The target was 50S ribosomal protein L17 from Candidatus Roizmanbacteria.

Target sequence: MKHRVAKRKFGYGYDANKMLMRQLCRNFFLEQKVTTTKERAKAMQIAVEKLVSKAKSKTEANKNHILHFFGEVALVDRLFKTVGPAFENINGGYTKMTLLKQRQSDGAMMAQITWAHPLQKKEVKPEIK

Starting minibinder: DDQDDQDERDDFIELLEQLKTMSEEGIVSFMKANADDGFDAKSFRKALRRLARENPKELRRIFPNPREFIRFLRRMKLSPRSIRELARRFRRQ

In silico complex, binder last:
């Protein structure tokens, strides 16, 4: 068992898809829109909407789930303070996808994900610019 | 080519595009969030080396300026040796 490692190693690192989804979701909650390929946008929508559903109810289980996903306490706090309350009275359909033109480099169909309803995101302005 | 490898490469390419535009604080947060899943500078260097070998055009599209590429590698905490190796490969392409 020990002298032969059965698990393969990827040349692109482990689980690039997981890292990408985490980053796309993070960017969406910070910037309120993300542009990516249509297939990634679909996967991102699923992940974002699960996180929004959990952010609507501030339980320890939901907090731990979101913290495990992002690894970032400040983002967890933002989800519970801003995102959850904005969708308190809505069940599902938190995001919408808008198709864009194909990307020139590979012809991938591009899409933009935005909130389906107006969301008042509190903007934290840097003090010094 | 293997469909799983192609999908993983395409996801890595998109990840690079996301990381390119991030602030220093954003990159630190990214590294923290993925450290528990085994992400580190060594694994990132290996992925970049493979991309430079297999898809140099995509890498050059993301980083058209070699100095921006080197600066990005420093932000990702790659060693000076790794940076020089990757920069050399980048210029050959």
């Amino acid at each position: 068992m020990k002298h032969r490692v059965a698990k393969r190693k990827f040349g692109y690192g482990y689980d690039a898809n997981k890292m990408l989804m985490r980053q796309l979701c993070r960017n969406f909650f910070l910037e309120q829109k993300v542009t990516t390929t249509k297939e990634r946008a679909k996967a991102m929508q699923i992940a974002v909407e699960k996180l929004v559903s959990k952010a609507k109810s501030k339980t320890e289980a939901n907090k731990n789930h979101i913290l495990h996903f992002f690894g970032e306490v400040a983002l967890v706090d933002r989800l519970f303070k801003t995102v959850g309350p904005a969708f308190e009275n809505i069940n599902g359909g938190y995001t919408k996808m808008t198709l864009l033109k194909q990307r020139q480099s590979d012809g991938a169909m591009m899409a933009q994900i935005t909130w389906a309803h107006p969301l008042q995101k509190k903007e934290v302005k840097p003090e010094i610019k | 080519d293997d469909q799983d490898d192609q999908d993983e490469r395409d996801d890595f390419i998109e990840l690079l595009e996301q990381l390119k535009t991030m602030s220093e604080e954003g990159i630190v947060s990214f590294m923290k969030a993925n450290a528990d899943d085994g992400f580190d500078a060594k694994s990132f260097r290996k992925a970049l080396r493979r991309l430079a070998r297999e898809n140099p055009k995509e890498l050059r599209r993301i980083f058209p300026n070699p100095r921006e590429f080197i600066r990005f590698l420093r932000r990702m905490k790659l060693s000076p040796r790794s940076i020089r190796e990757l920069a050399r490969r980048f210029r050959r392409q």

All structures and binding changes here were computed predictions, not measurements.

## Design 1: F12L

For F12L, binding was predicted to hold. Leucine in the binder's first helix rested against target Tyr12 as phenylalanine had, suggesting that this contact did not need an aromatic ring. The starting design stayed in place.

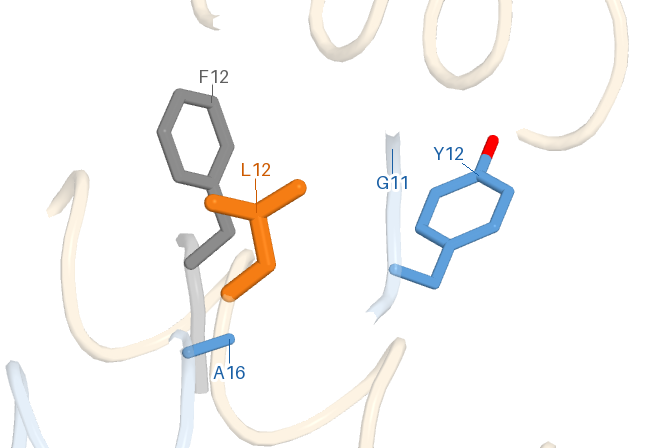
F12L beside target Gly11, Tyr12 and Ala16, with the old side chain gray, the new one orange and target residues blue. In every panel, a dashed line is a polar contact in that particular model; the text goes by what most predictions agree on, which may be fewer bonds.

## Design 2: E14A+M22F

The E14A+M22F variant was predicted to bind less tightly than the best design so far and was dropped. Binder Glu14 had lain against target Leu20 and Arg40 and formed a salt bridge with Arg103, while the binder's loop residue Met22 touched target Gln23. Alanine cannot form that bridge, but no reliable complex emerged to show which edit mattered.

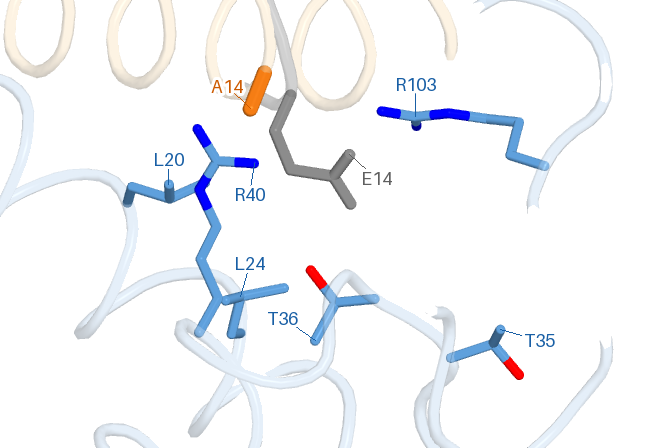
E14A with target Leu20, Arg40 and Arg103.

## Design 3: F12L+Q18N

Between the best design so far and F12L+Q18N, the prediction favored the former. Binder Gln18 had touched target Gln23 and hydrogen-bonded to Asn27. The variant's placement was uncertain, but since F12L alone had been neutral, the shorter reach of asparagine was the likelier cause.

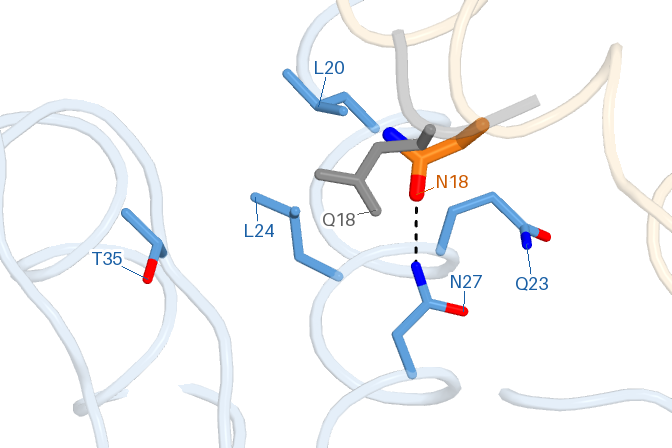
Q18N with target Gln23, Leu24 and Asn27.

## Design 4: D11E+E58I

With D11E+E58I, the binder was expected to bind less avidly, and the edits were discarded. Binder Asp11 had hydrogen-bonded to target Asn17, touched Leu20 and formed a salt bridge with Arg40. Glutamate only touched Asn17, perhaps being too long for the site despite its identical charge. Binder position 58 made no stable contact either way.

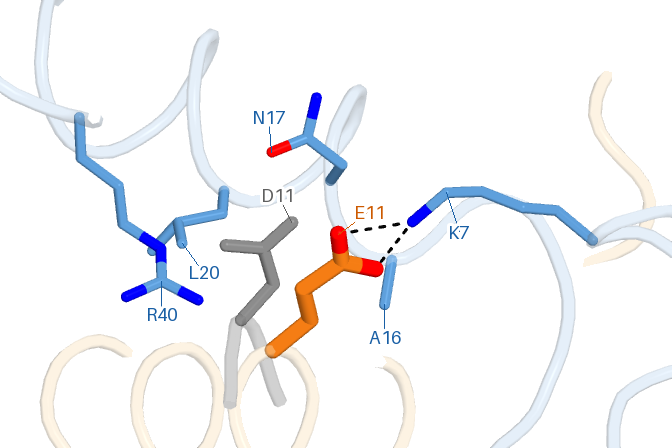
D11E with target Asn17, Leu20 and Arg40.

## Design 5: D11S+E54A

D11S+E54A was expected to leave the complex about as strong, and was not adopted. Binder Ser11 gave up the salt bridge but hydrogen-bonded to both target Asn17 and Arg40, so a small polar group seemed adequate. Binder Glu54 had only grazed target Tyr12, and alanine made no lasting contact.

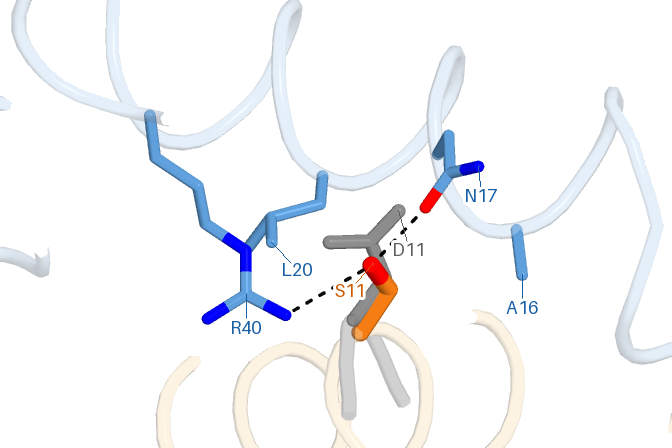
D11S with target Ala16, Asn17 and Arg40.

## Design 6: A33I+N34W

For A33I+N34W, predicted binding fell sharply, and neither edit was kept. In the binder's second helix, the Ala33 backbone and Asn34 had both hydrogen-bonded to target Arg22, with Asn34 also touching Met19. Two bulkier side chains may have crowded this spot, though the variant could not be placed reliably.

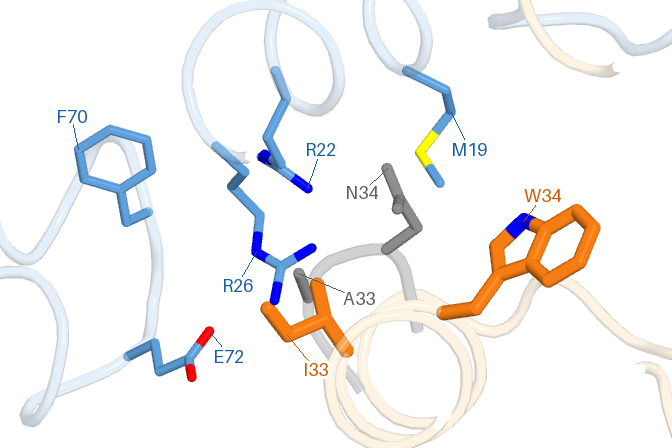
A33I+N34W with target Met19 and Arg22.

## Design 7: S29I

The S29I variant was predicted to bind about as tightly as the best design so far, which was retained. Binder Ser29 had hydrogen-bonded to target Glu72, whereas isoleucine leaned against Arg26 and Glu72. The added surface contact may have offset the lost bond.

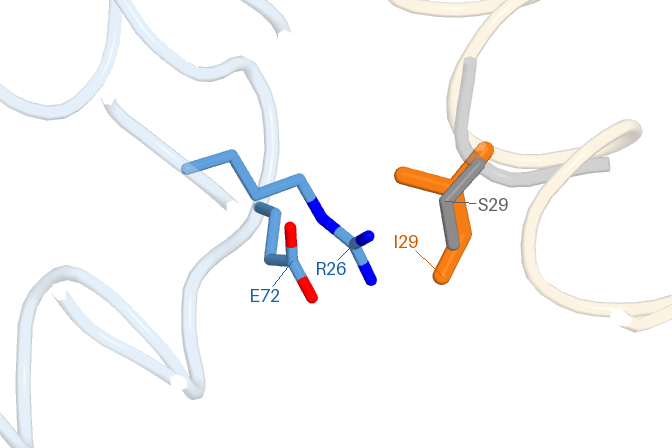
S29I with target Arg26 and Glu72.

## Design 8: D11R+L15F

Compared with D11R+L15F, the best design so far remained the better predicted binder. Arginine put a positive charge where binder Asp11 had paired with target Arg40, and phenylalanine enlarged binder Leu15, which had nestled against target Met19 and Leu20. Repulsion and crowding were both plausible, but no dependable structure distinguished them.

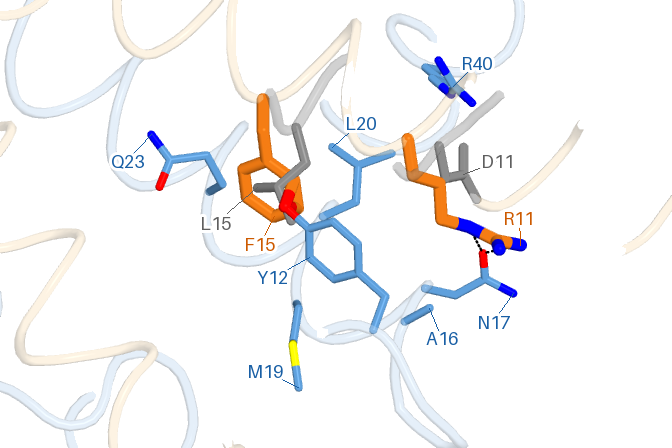
D11R+L15F with target Asn17, Met19, Leu20 and Arg40.

## Design 9: D11F+F39L

With D11F+F39L, the modelled binder held the target less avidly and was set aside. Phenylalanine could not reproduce binder Asp11's polar bonds to target Asn17 and Arg40, and leucine shrank the binder's loop residue Phe39, which had touched target Met19. The binding position was unresolved, so either edit could have been responsible.

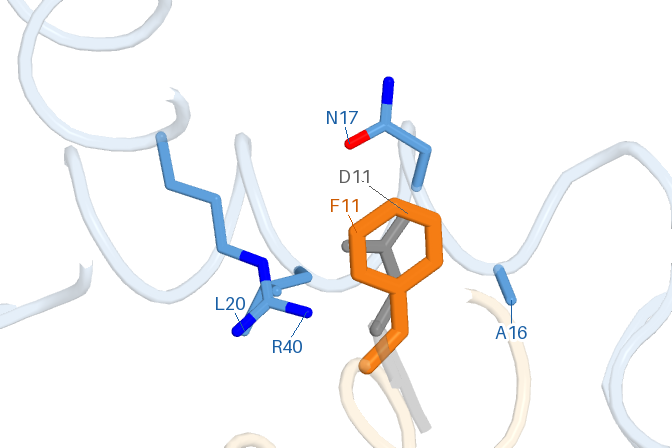
D11F with target Asn17, Leu20 and Arg40.

## Design 10: M22Q+D37E

M22Q+D37E was expected to strengthen the complex, and it became the best design so far. Binder Gln22 traded methionine's contact with target Gln23 for hydrogen bonds to Arg26 and Asn27. Binder Glu37 kept the salt bridges to target Lys18 and Arg22, though it neared the like-charged Asp15. Binder Leu15 and Leu19 also gained contact with target Gln23. The new bonds may have helped, but neither edit was tested alone.

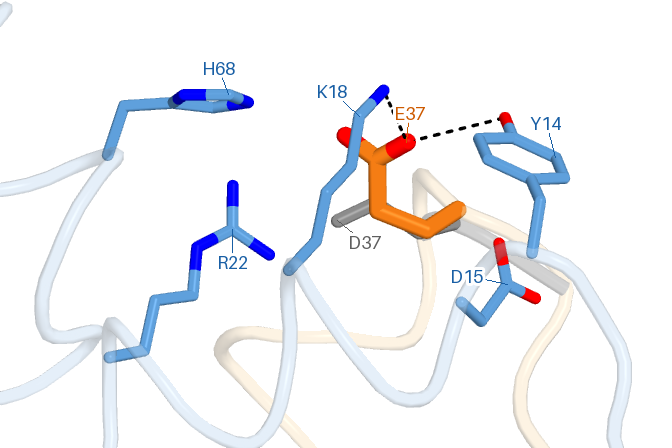
D37E with target Asp15, Lys18 and Arg22.

## Design 11: Q18E+L19M

For Q18E+L19M, binding was predicted to fall, and the pair was dropped. Binder Glu18 kept its links to target Leu24 and Asn27 but lost Gln23, which binder Met19 touched as leucine had. The contacts explained little, though a charge at position 18 may have been costly to bury.

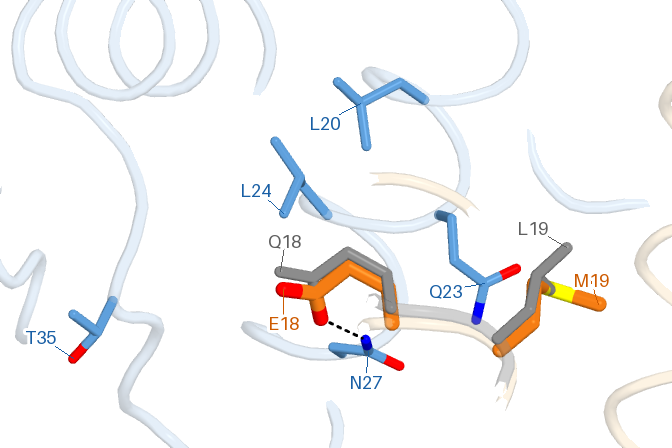
Q18E+L19M with target Gln23, Leu24 and Asn27.

## Design 12: D10F+R50K

The D10F+R50K variant was predicted to bind less tightly than the best design so far and went no further. Binder position 10 bonded to target Arg40 through its backbone, which phenylalanine preserved. In the third helix, binder Lys50 kept arginine's contact with target Tyr12 but lost Gly11. That loss, or removing an acid near target Arg40, may have contributed.

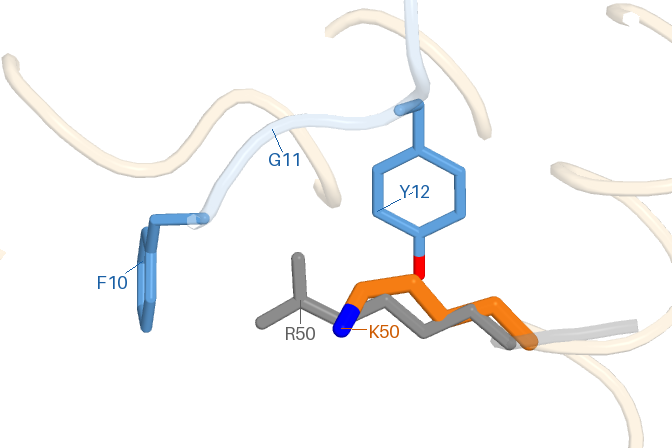
R50K with target Gly11 and Tyr12.

## Design 13: L15K+N34Q

Against L15K+N34Q, the best design so far was by far the better predicted binder. Lysine brought charge to where binder Leu15 had met target Met19, Leu20 and Gln23, while glutamine lengthened binder Asn34, a partner of target Arg22. Burying charge against a hydrophobic patch was a plausible cause, although no trustworthy complex was obtained.

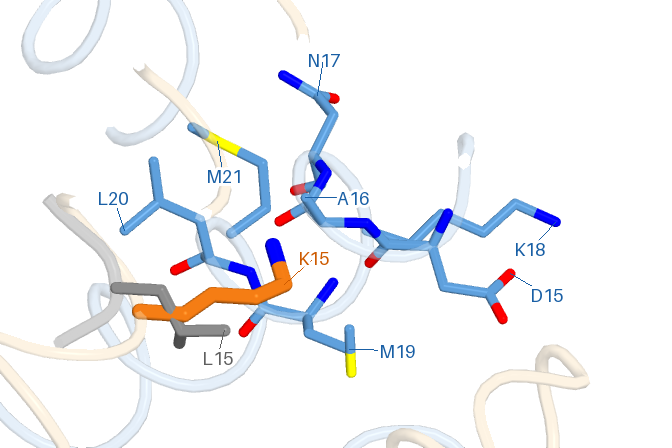
L15K, laid onto the earlier design's pose, with target Met19 and Leu20.

## Design 14: G26Q

With G26Q, the binder was expected to bind more avidly, and the edit was carried forward. Binder Gly26, in the second helix, had only brushed target Arg26, whereas Gln26 made a backbone hydrogen bond to it. Binder Gln22 switched from target Arg26 to Gln23, and binder Arg61 reached target Ser105. Replacing flexible glycine may also have steadied the helix.

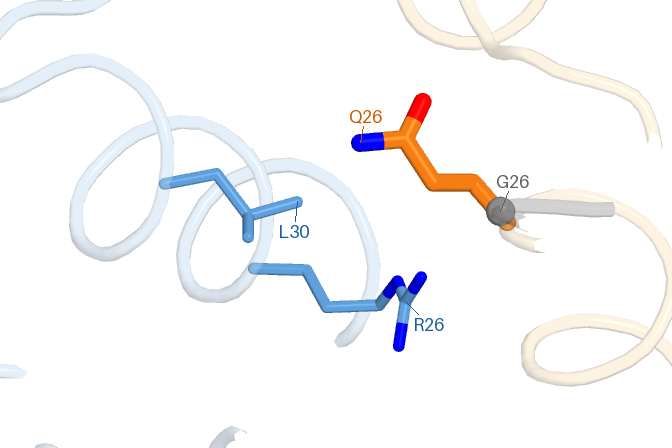
G26Q with target Arg26 and Leu30.

## Design 15: D10G+Q26H

D10G+Q26H was expected to leave the complex's strength essentially unchanged, and was not kept. Binder Gly10 preserved the backbone bond to target Arg40, which needed no side chain. Binder His26 touched and hydrogen-bonded to target Arg26, apparently a fair substitute for glutamine.

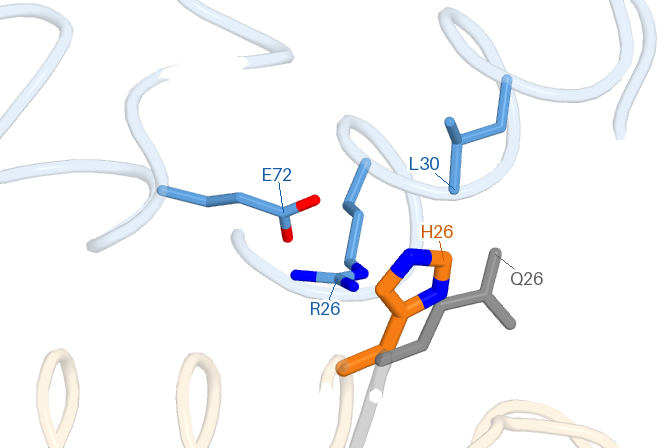
Q26H with target Arg26, Leu30 and Glu72.

## Design 16: L15E+S29Y

For L15E+S29Y, predicted binding dropped steeply, and the pair was discarded. Binder Glu15 still touched target Met19 but lost Leu20 and Gln23. Binder Tyr29 lay against target Arg26 and Glu72, as the tolerated isoleucine had. Charge at position 15 was therefore the stronger suspect, though it was not isolated.

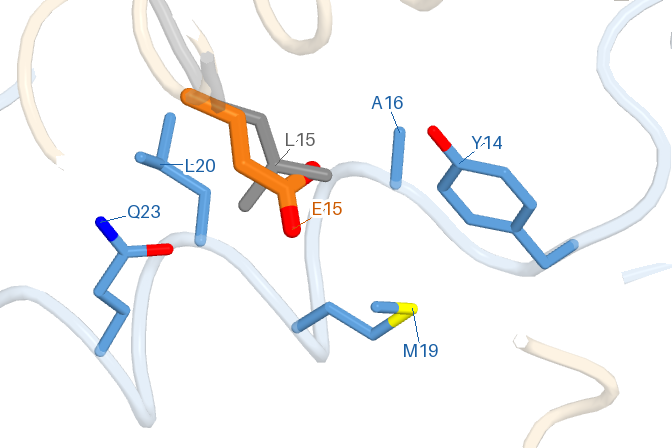
L15E with target Met19, Leu20 and Gln23.

## Design 17: F12L+S29R

The F12L+S29R variant was predicted to bind more tightly than the best design so far and replaced it. Binder Leu12 kept the contact with target Tyr12. Binder Ser29 had by now only skimmed the target, but arginine formed a salt bridge with target Glu72. As F12L had been neutral in the starting design, this bridge was the likelier source of the gain.

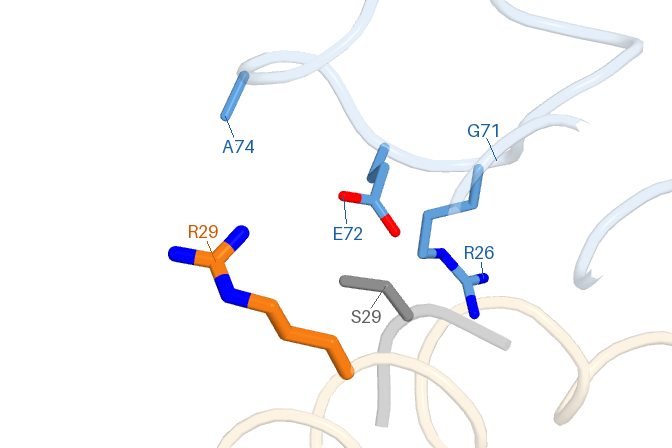
S29R with target Arg26 and Glu72.

## Design 18: D7R+I62V

Between the best design so far and D7R+I62V, the prediction favored the variant, and both edits were kept. Neither position, in the binder's first and fourth helices, contacted the target consistently before or after. Elsewhere, binder Gln18 gained a backbone bond to target Asn27 and binder Arg61 reached target Arg103, while links to target Gly11, Thr36 and Arg40 were lost. These mixed shifts did not explain the gain.

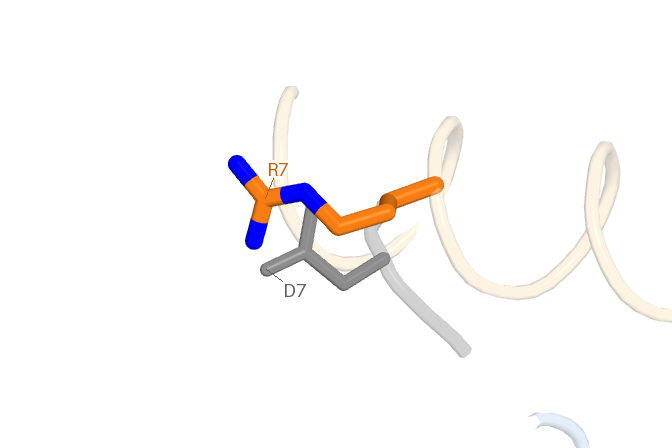
D7R, with no target residue close enough to be drawn.

## Overall best design

Design 18 carried D7R+F12L+M22Q+G26Q+S29R+D37E+I62V. It was predicted to bind far better than the start, with a confidently modelled interface.

Final sequence: DDQDDQRERDDLIELLEQLKTQSEEQIVRFMKANADEGFDAKSFRKALRRLARENPKELRRVFPNPREFIRFLRRMKLSPRSIRELARRFRRQ

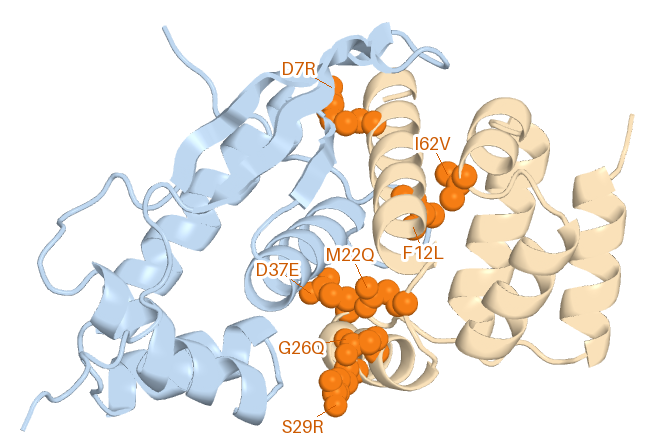
The final complex, with the target pale blue, the binder pale orange and side chains that differ from the start as orange spheres.

## What the predictions favored

Along the binder's first helix, the predictions favored leucine at 15 against target Met19 and Leu20, and phenylalanine or leucine at 12 against target Tyr12. Position 11 suited a short polar residue, aspartate or serine, reaching target Asn17 and Arg40. Binder Glu14 paired with target Arg103, and binder Gln18 bonded to target Asn27.

Farther along, they favored glutamine or histidine at 26 facing target Arg26, and arginine at 29 facing target Glu72. Binder Ala33 and Asn34 engaged target Arg22, and an acid at 37 met target Lys18. Binder Gln22 arrived in a favorable pair but had no steady contact in the final complex.

The predictions disfavored designs with charge at 15, longer or bulkier residues at 11 or 34, replacements for Gln18, or loss of the acid at 14. All of these came in paired edits, so each remained an inference. Overall, the favored binder covered the target's Met19 and Leu20 with hydrophobic side chains and surrounded them with polar and charged partners of suitable length.